# Designing a nanobody against a PTS IIA subunit

The target is the IIA subunit of a phosphotransferase system (PTS) sugar transporter from Lactobacillus crispatus, possibly only part of the full protein. Its site combines a helix with neighbouring loops and strands. The binder is a 118-residue nanobody.

Target sequence: FLRLSTLFDGKLIYLLKDKLTKEKVLDLMIDDLEKYHYVESDFRDNVYKREDLYSTAIGGGIAIPHPIKYAATQSKVSFARLNEPIKWDDKNMINVIKLRN

Starting nanobody: QVQLQESGGGLVQAGGSLRLSCAASAATPPFLLMGWYRQAPGKERAAAAAASSDGSTNAADSVKGRFTISRDNAKNTVYLQMNSLKPEDTAVYYCAAAENVDSFFDYWGQGTQVTVSS

Structure prediction before any mutation:
């Protein structure tokens, strides 16, 4: 079992004011997961390979990027809220990102 | 365990066509996402195309306009129509499936070889 307190970490919450791109936001969030040793070395590639297959936008301005397979040393959820919505795929503009490992 | 079964691979001349099929065992409800990754010799596995049970699809830029994905939800089967094949399309094509949009891809086929000769 994972406790709720082990999934959420305040240093993985991002309030982003500047206009960014999908790749820049994902890389920023993934860089921190790697820095804190929460993910395996193949996590970044697996997140992008998952996203390349089929977008993780779920509507309502929300995307939920995640890897093809579980690739974490600890289960965490990262949250970003964007003042400037970004293009996620051909149909979706996103202002909330929940990155799961 | 649910099993994915690919078929339709083989050898084809450049410019030719193949149709891949992937059927899931009848033991489970339809997957939300079914699709194809491919792995060329000496390269990493890369996304090719996927379809959602709601009819939405995606294809990688390298195959857009040449590959068309479709699915039959009643048969729990996904199809990849591959046209205008090129030698660089030579790869093992793996069927993959996820139960929901936030699920990992936990279900994989054994792969089917596609070889495109010049």
């Amino acid at each position: 079992f994972l406790r709720l307190s082990t999934l959420f970490d305040g240093k993985l919450i991002y309030l982003l004011k500047d206009k960014l791109t999908k790749e820049k936001v994902l890389d920023l969030m993934i860089d921190d997961l790697e820095k804190y040793h929460y993910v395996e070395s193949d996590f970044r590639d697996n997140v992008y390979k998952r996203e390349d297959l089929y977008s993780t936008a779920i509507g309502g301005g929300i995307a939920i990027p995640h890897p093809i397979k579980y690739a974490a040393t600890q289960s965490k959820v990262s949250f970003a809220r964007l003042n400037e919505p970004i293009k996620w795929d051909d149909k979706n503009m996103i202002n909330v990102i929940k990155l799961r490992n | 365990q649910v099993q994915l079964q690919e078929s339709g691979g083989g050898l084809v001349q450049a410019g030719g066509s193949l149709r891949l099929s992937c059927a899931a065992s009848a033991a489970t409800p339809p997957f939300l996402l079914m699709g194809w990754y491919r792995q060329a010799p000496g390269k990493e596995r890369a996304a090719a195309a996927a379809a959602s049970s709601d009819g939405s699809t995606n294809a990688a830029d390298s195959v857009k306009g040449r590959f068309t994905i479709s699915r039959d939800n009643a048969k729990n089967t996904v199809y990849l129509q591959m046209n205008s094949l090129k030698p660089e399309d030579t790869a093992v094509y793996y069927c993959a499936a996820a139960e929901n949009v936030d699920s990992f891809f936990d279900y994989w086929g054994q792969g089917t070889q596609v070889t495109v000769s010049s």

Numbering is sequential along each chain, not by an antibody scheme. Target residues are labelled as such; all others belong to the binder. The site includes target K49 to L53 on the helix, Y54 just after it, the loop from I64 to Y70, and K98 and R100 on a strand.

Every structure and effect here comes from comparing computed models, not from measurement. Each variant is made from the working design, initially the starting nanobody, and replaces it only if predicted to be better.

## CDR3 and the neighbouring loops

Problem: What does A50M+D102A+F104T do across CDR2 and CDR3?

Solution: It is predicted to impair binding severely, and no reliable pose emerges. Originally, A50 sits against target L53 and Y54, D102 only grazes the target, and F104 lies along target P67 to Y70. Crowding at 50 or losing the ring at 104 could be responsible.

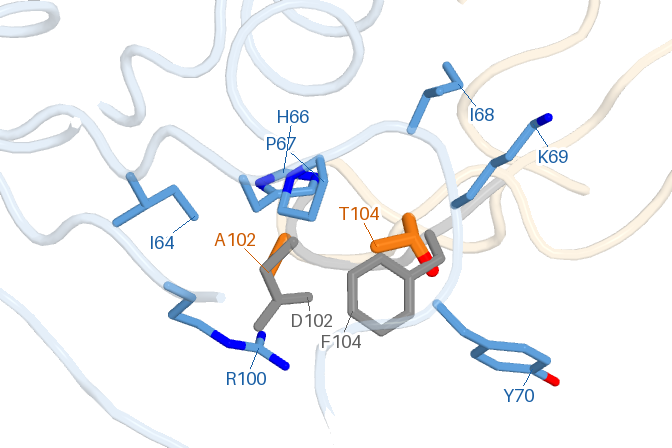
F104T and D102A near target H66 to Y70, with old side chains gray, new ones orange and target residues blue. Throughout, dashed lines are the polar contacts of just the one model drawn; the discussion ignores those that don't recur across predictions.

Problem: How does L33P+S103Y, in CDR1 and CDR3, fare?

Solution: It is a far poorer predicted binder, with no dependable placement. L33 normally touches target Y54, and the backbone of S103 hydrogen-bonds to target H66. Proline's rigidity or tyrosine's bulk may disturb these contacts.

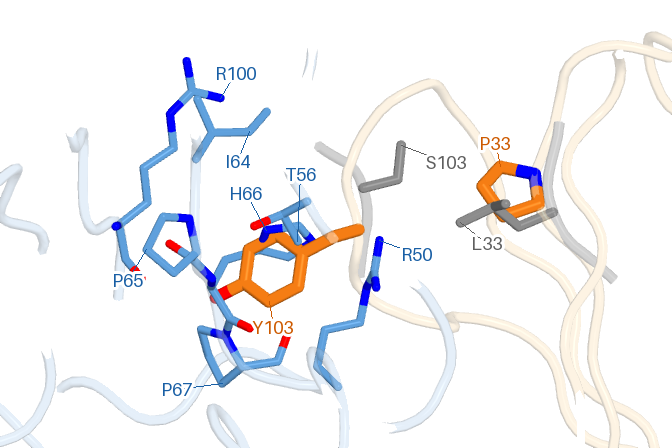
S103Y and L33P overlaid on the earlier pose, with target R50, H66 and P67.

Problem: What follows from S56I in CDR2 plus F105V in CDR3?

Solution: The variant is predicted to bind much more weakly, and its position is uncertain. Isoleucine adds bulk where S56 meets target Y54. Valine removes a ring that rests on target R50 and L53. Their effects cannot be separated.

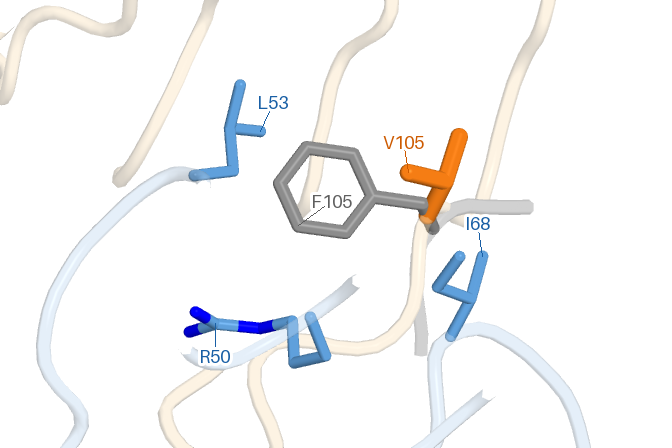
F105V overlaid on the earlier pose, with target R50, L53 and I68.

Problem: What happens with two tryptophans in CDR3, D102W+F105W?

Solution: Predicted binding is greatly impaired, with no convincing complex. D102 lies near target I64, H66 and R100, and F105 makes a backbone-to-backbone hydrogen bond with target I68. Such large rings may keep the loop from settling there.

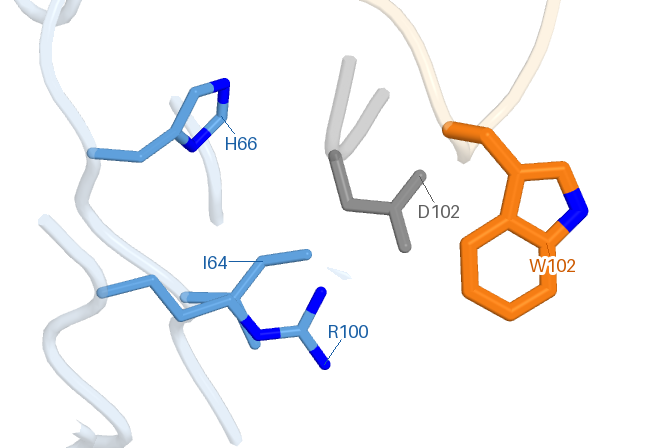
D102W overlaid on the earlier pose, with target I64, H66 and R100.

## CDR2 and its partners across the interface

Problem: How does L33S+N58V, in CDR1 and CDR2, compare?

Solution: It is a much poorer predicted binder that the model cannot place reliably. N58 hydrogen-bonds to the backbone of target D52 and L53, which a valine side chain cannot do. Serine also offers target Y54 less nonpolar surface than leucine does.

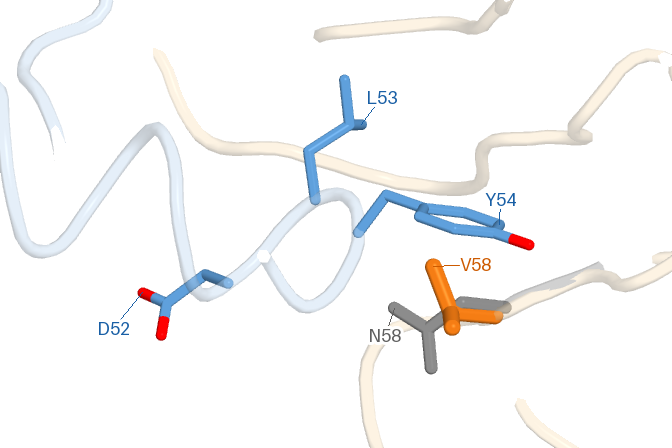
N58V overlaid on the earlier pose, with target D52, L53 and Y54.

Problem: What is the effect of S56L+D102Q?

Solution: The pair is predicted to weaken binding sharply, leaving the pose unresolved. Leucine enlarges the residue beside target Y54, while glutamine removes a negative charge near target R100. Either could matter.

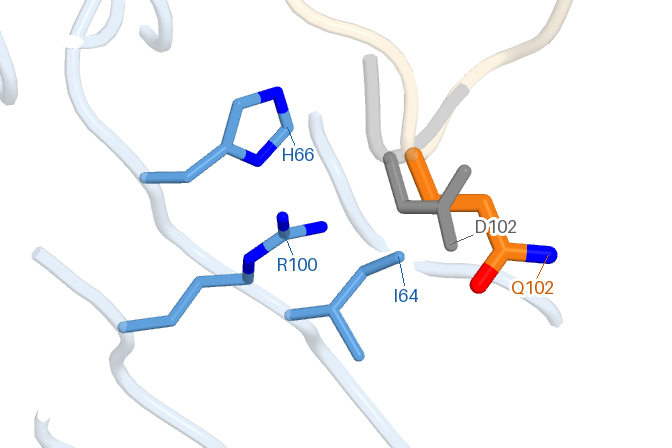
D102Q with target I64, H66 and R100.

Problem: What does S56R+N58G+F105Y do?

Solution: It is predicted to bind far more weakly, without a trustworthy pose. Glycine removes the amide that holds the backbone of target D52 and L53. Arginine adds length and charge by target Y54, and tyrosine adds a hydroxyl near target R50 and L53. No single cause is isolated.

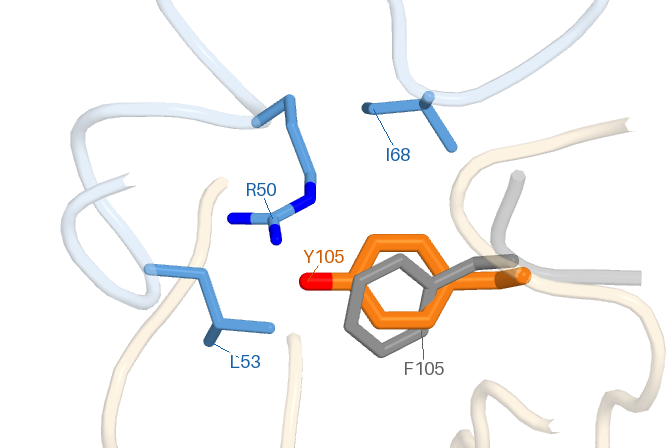
F105Y overlaid on the earlier pose, with target R50, L53 and I68.

Problem: How does an all-CDR3 change, V101I+D102F+F105V, fare?

Solution: It is a far poorer predicted binder, with no clear docking position. V101 touches target I58, and its backbone hydrogen-bonds to target R50 and H66. Extra bulk at 101 and 102 may displace this stretch, though the change at 105 could also contribute.

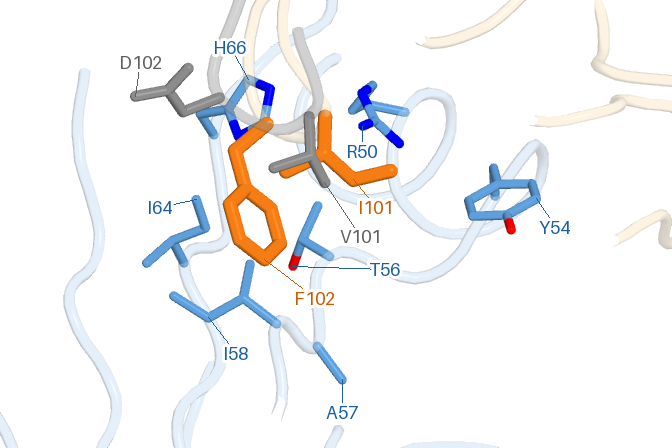
D102F and V101I overlaid on the earlier pose, with target R50, I58, I64 and H66.

Problem: What comes of N58I+F104V?

Solution: It is predicted to impair binding heavily, and the complex is poorly defined. Isoleucine cannot reproduce the hydrogen bonds of N58, and valine is probably too short to cover target P67 to Y70 as F104 does.

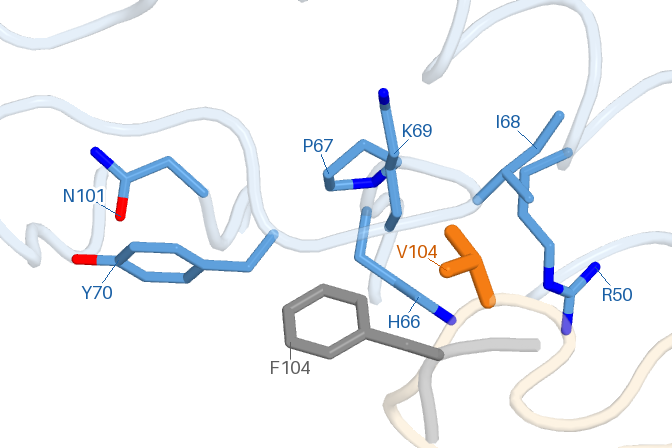
F104V overlaid on the earlier pose, with target P67, I68, K69 and Y70.

Problem: What comes of S56G+F104Y?

Solution: It is predicted to improve binding and becomes the working design. Y104 keeps the ring's contacts with target P67 to Y70, while G56 only brushes target Y54. The new hydroxyl or glycine's flexibility may help, but the contacts show no obvious gain.

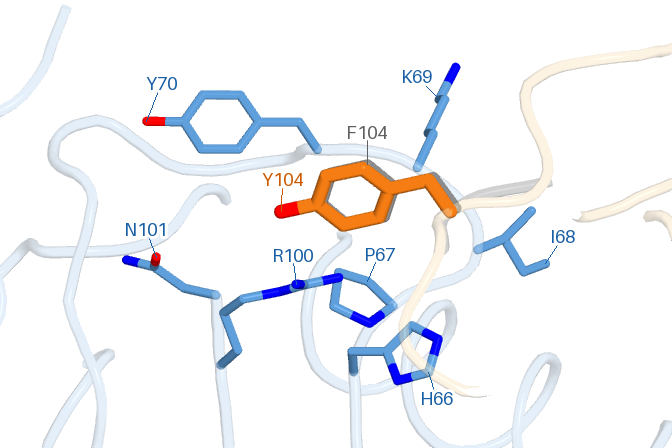
F104Y with target P67 to Y70 and R100.

Problem: How does L32Y+S52K, in CDR1 and CDR2, compare?

Solution: It is predicted to bind more tightly, so both mutations are carried forward. Position 32 makes no lasting contact before or after, and K52 rests on target Y54 as serine did.

Elsewhere, the backbone of T57 gains a hydrogen bond to target Y54, D102 forms a salt bridge with target R100, and F105 adds packing on target I68. A50 loses target Y54, while V101 loses its bond to target R50 and its packing on target I58. The benefit may come from this resettling.

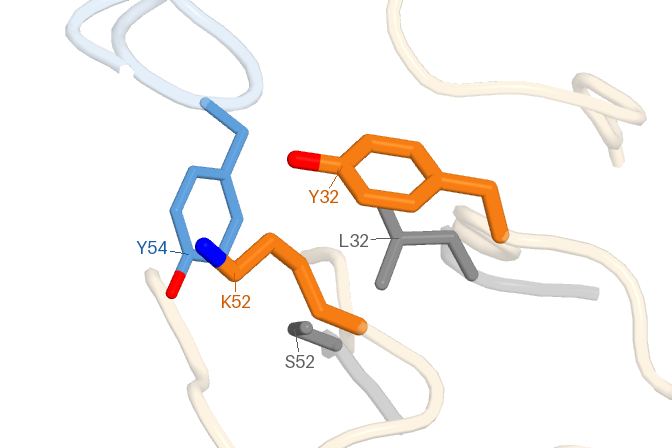
S52K and L32Y with target Y54.

## CDR3 between the target's helix and strand

Problem: What does A98F+V101P do within CDR3?

Solution: It is a poorer predicted binder. F98 reaches target R50 and L53, which alanine did not, and P101 touches the target only lightly, like valine. However, framework Y37 loses target I68, and the backbones of R45 and T57 lose their bonds to target K49 and Y54 respectively. The new ring may gain its contacts at the expense of the wider fit.

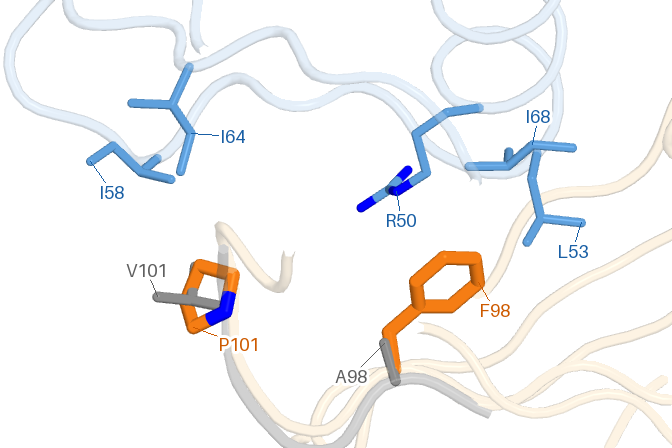
V101P and A98F with target R50, L53, I58 and I64.

Problem: What is the effect of N58A+Y104F?

Solution: Predicted binding is much weaker. A58 still touches target Y54 but loses the hydrogen bonds to the backbone of target D52 and L53. F104 trades target I68 for target N101, and the salt bridge from D102 to target R100 disappears. Losing these polar anchors is a plausible cause.

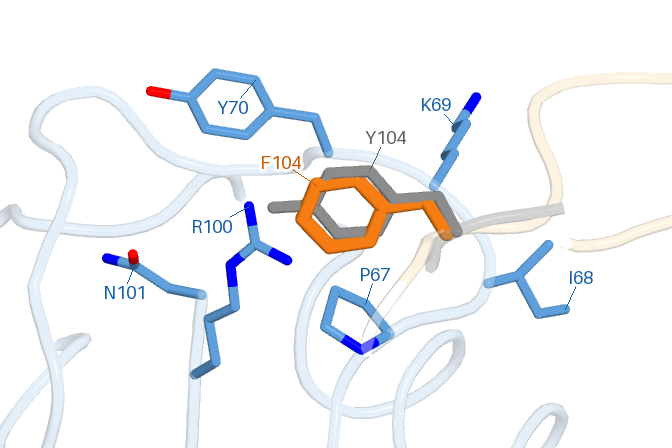
Y104F with target P67 to Y70, R100 and N101.

Problem: How does N100G+V101P+F105T, all in CDR3, fare?

Solution: It is a better predicted binder and becomes the working design. Position 100 stays clear of the target, and P101 only skims it. T105 gives up the ring's packing on target R50, L53 and I68 but keeps the backbone bond to target I68. D102 now packs against target I64 and adds a salt bridge to target K98.

Glycine and proline may reshape the loop to present D102 better. Evidently the ring at 105 is dispensable in this setting, and P101 is tolerated.

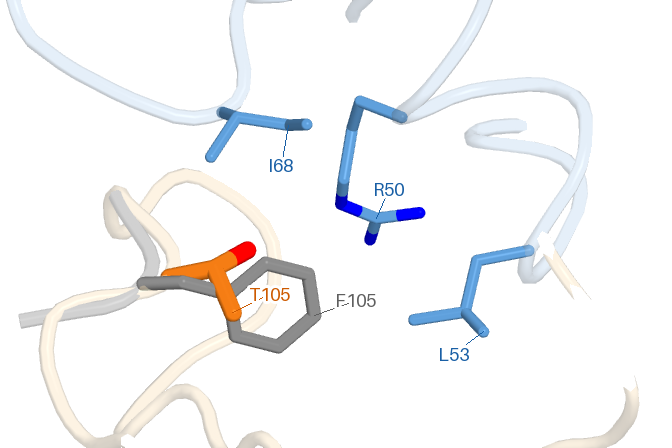
F105T with target R50, L53 and I68.

## The CDR1 and CDR2 flank

Problem: What happens with P29G in CDR1 plus D54G in CDR2?

Solution: Predicted binding is essentially unchanged, and the working design stays. Neither position contacts the target consistently, before or after. Y104 gains a hydrogen bond to target R100 without evident benefit.

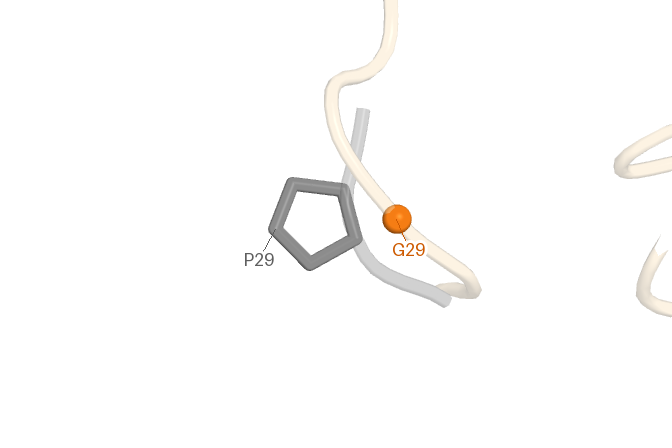
P29G, with no target residue near enough to be drawn.

Problem: What does A50D+K52D+Y104L do?

Solution: It is predicted to impair binding severely, and no credible pose remains. The aspartates put negative charges where A50 meets target L53 and K52 meets target Y54, surfaces with no positive charge to offer. Leucine also removes the ring lying along target P67 to Y70.

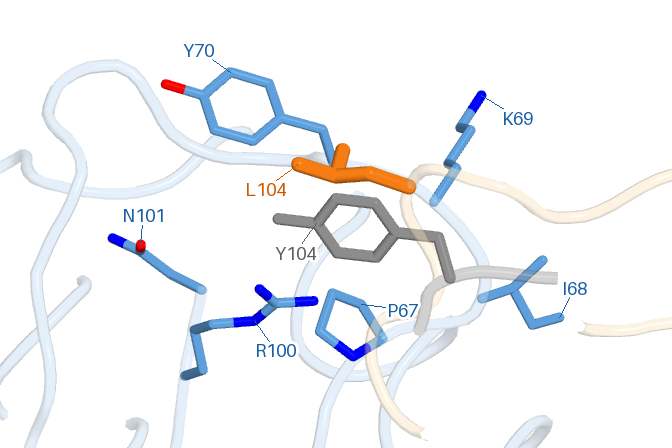
Y104L overlaid on the earlier pose, with target P67 to Y70 and R100.

Problem: How does N58H+Y104T compare?

Solution: It is a far poorer predicted binder. H58 keeps the hydrogen bond to the backbone of target D52 and still touches target Y54, but merely packs against target L53. T104 retains target I68 and K69 while losing target P67, Y70 and R100. Both losses probably contribute.

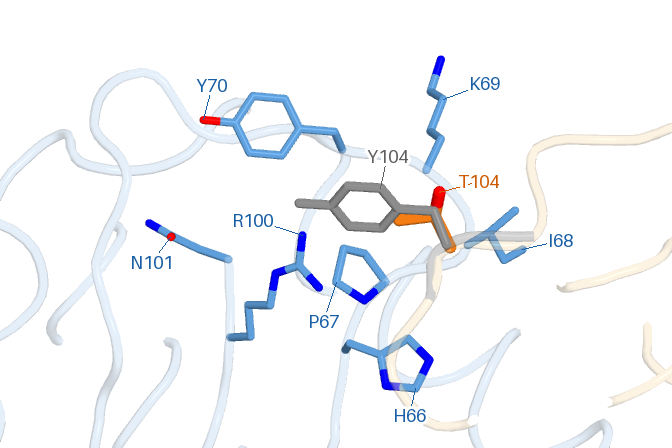
Y104T with target P67 to Y70 and R100.

Problem: What follows from P29F+K52A?

Solution: The variant is predicted to bind far more weakly and cannot be placed with confidence. Alanine removes the lysine chain resting on target Y54. P29 has no regular target contact, so any effect of phenylalanine may act through loop shape. The cause remains open.

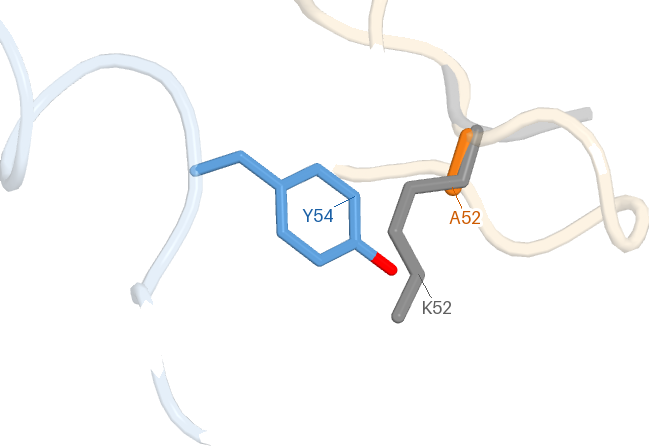
K52A overlaid on the earlier pose, with target Y54.

## What this target wants

The best design carries L32Y+S52K+S56G+N100G+V101P+F104Y+F105T. It is a far better predicted binder than the start, with a confidently modelled interface.

Final nanobody: QVQLQESGGGLVQAGGSLRLSCAASAATPPFYLMGWYRQAPGKERAAAAAAKSDGGTNAADSVKGRFTISRDNAKNTVYLQMNSLKPEDTAVYYCAAAEGPDSYTDYWGQGTQVTVSS

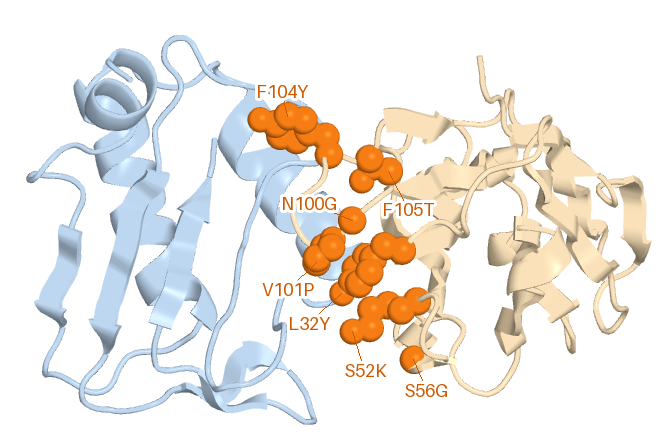
The final complex, with the target pale blue, the binder pale orange and side chains that differ from the start as orange spheres.

The mutations come in groups, so preferences at single positions are inferences. In CDR3, the predictions favor an aromatic ring at 104, preferably tyrosine, along target P67 to Y70, and aspartate at 102 facing target K98 and R100. Positions 103 and 105 bond through their backbones to target H66 and I68, and serine and threonine suffice there.

Near the helix, the predictions favor asparagine at 58 for the backbone of target D52 and L53. Leucine at 33, lysine at 52 and the backbone of T57 surround target Y54, with small residues at 50 and 56. The framework contributes too: Y37 and E44 engage target K49, and A47 sits against target D52 and L53.

The changes to avoid are those seen only in poorer predicted binders: replacing L33, N58 or D102, removing the ring at 104, adding bulk at 50, 56, 98 or 103, and placing acids at 50 and 52.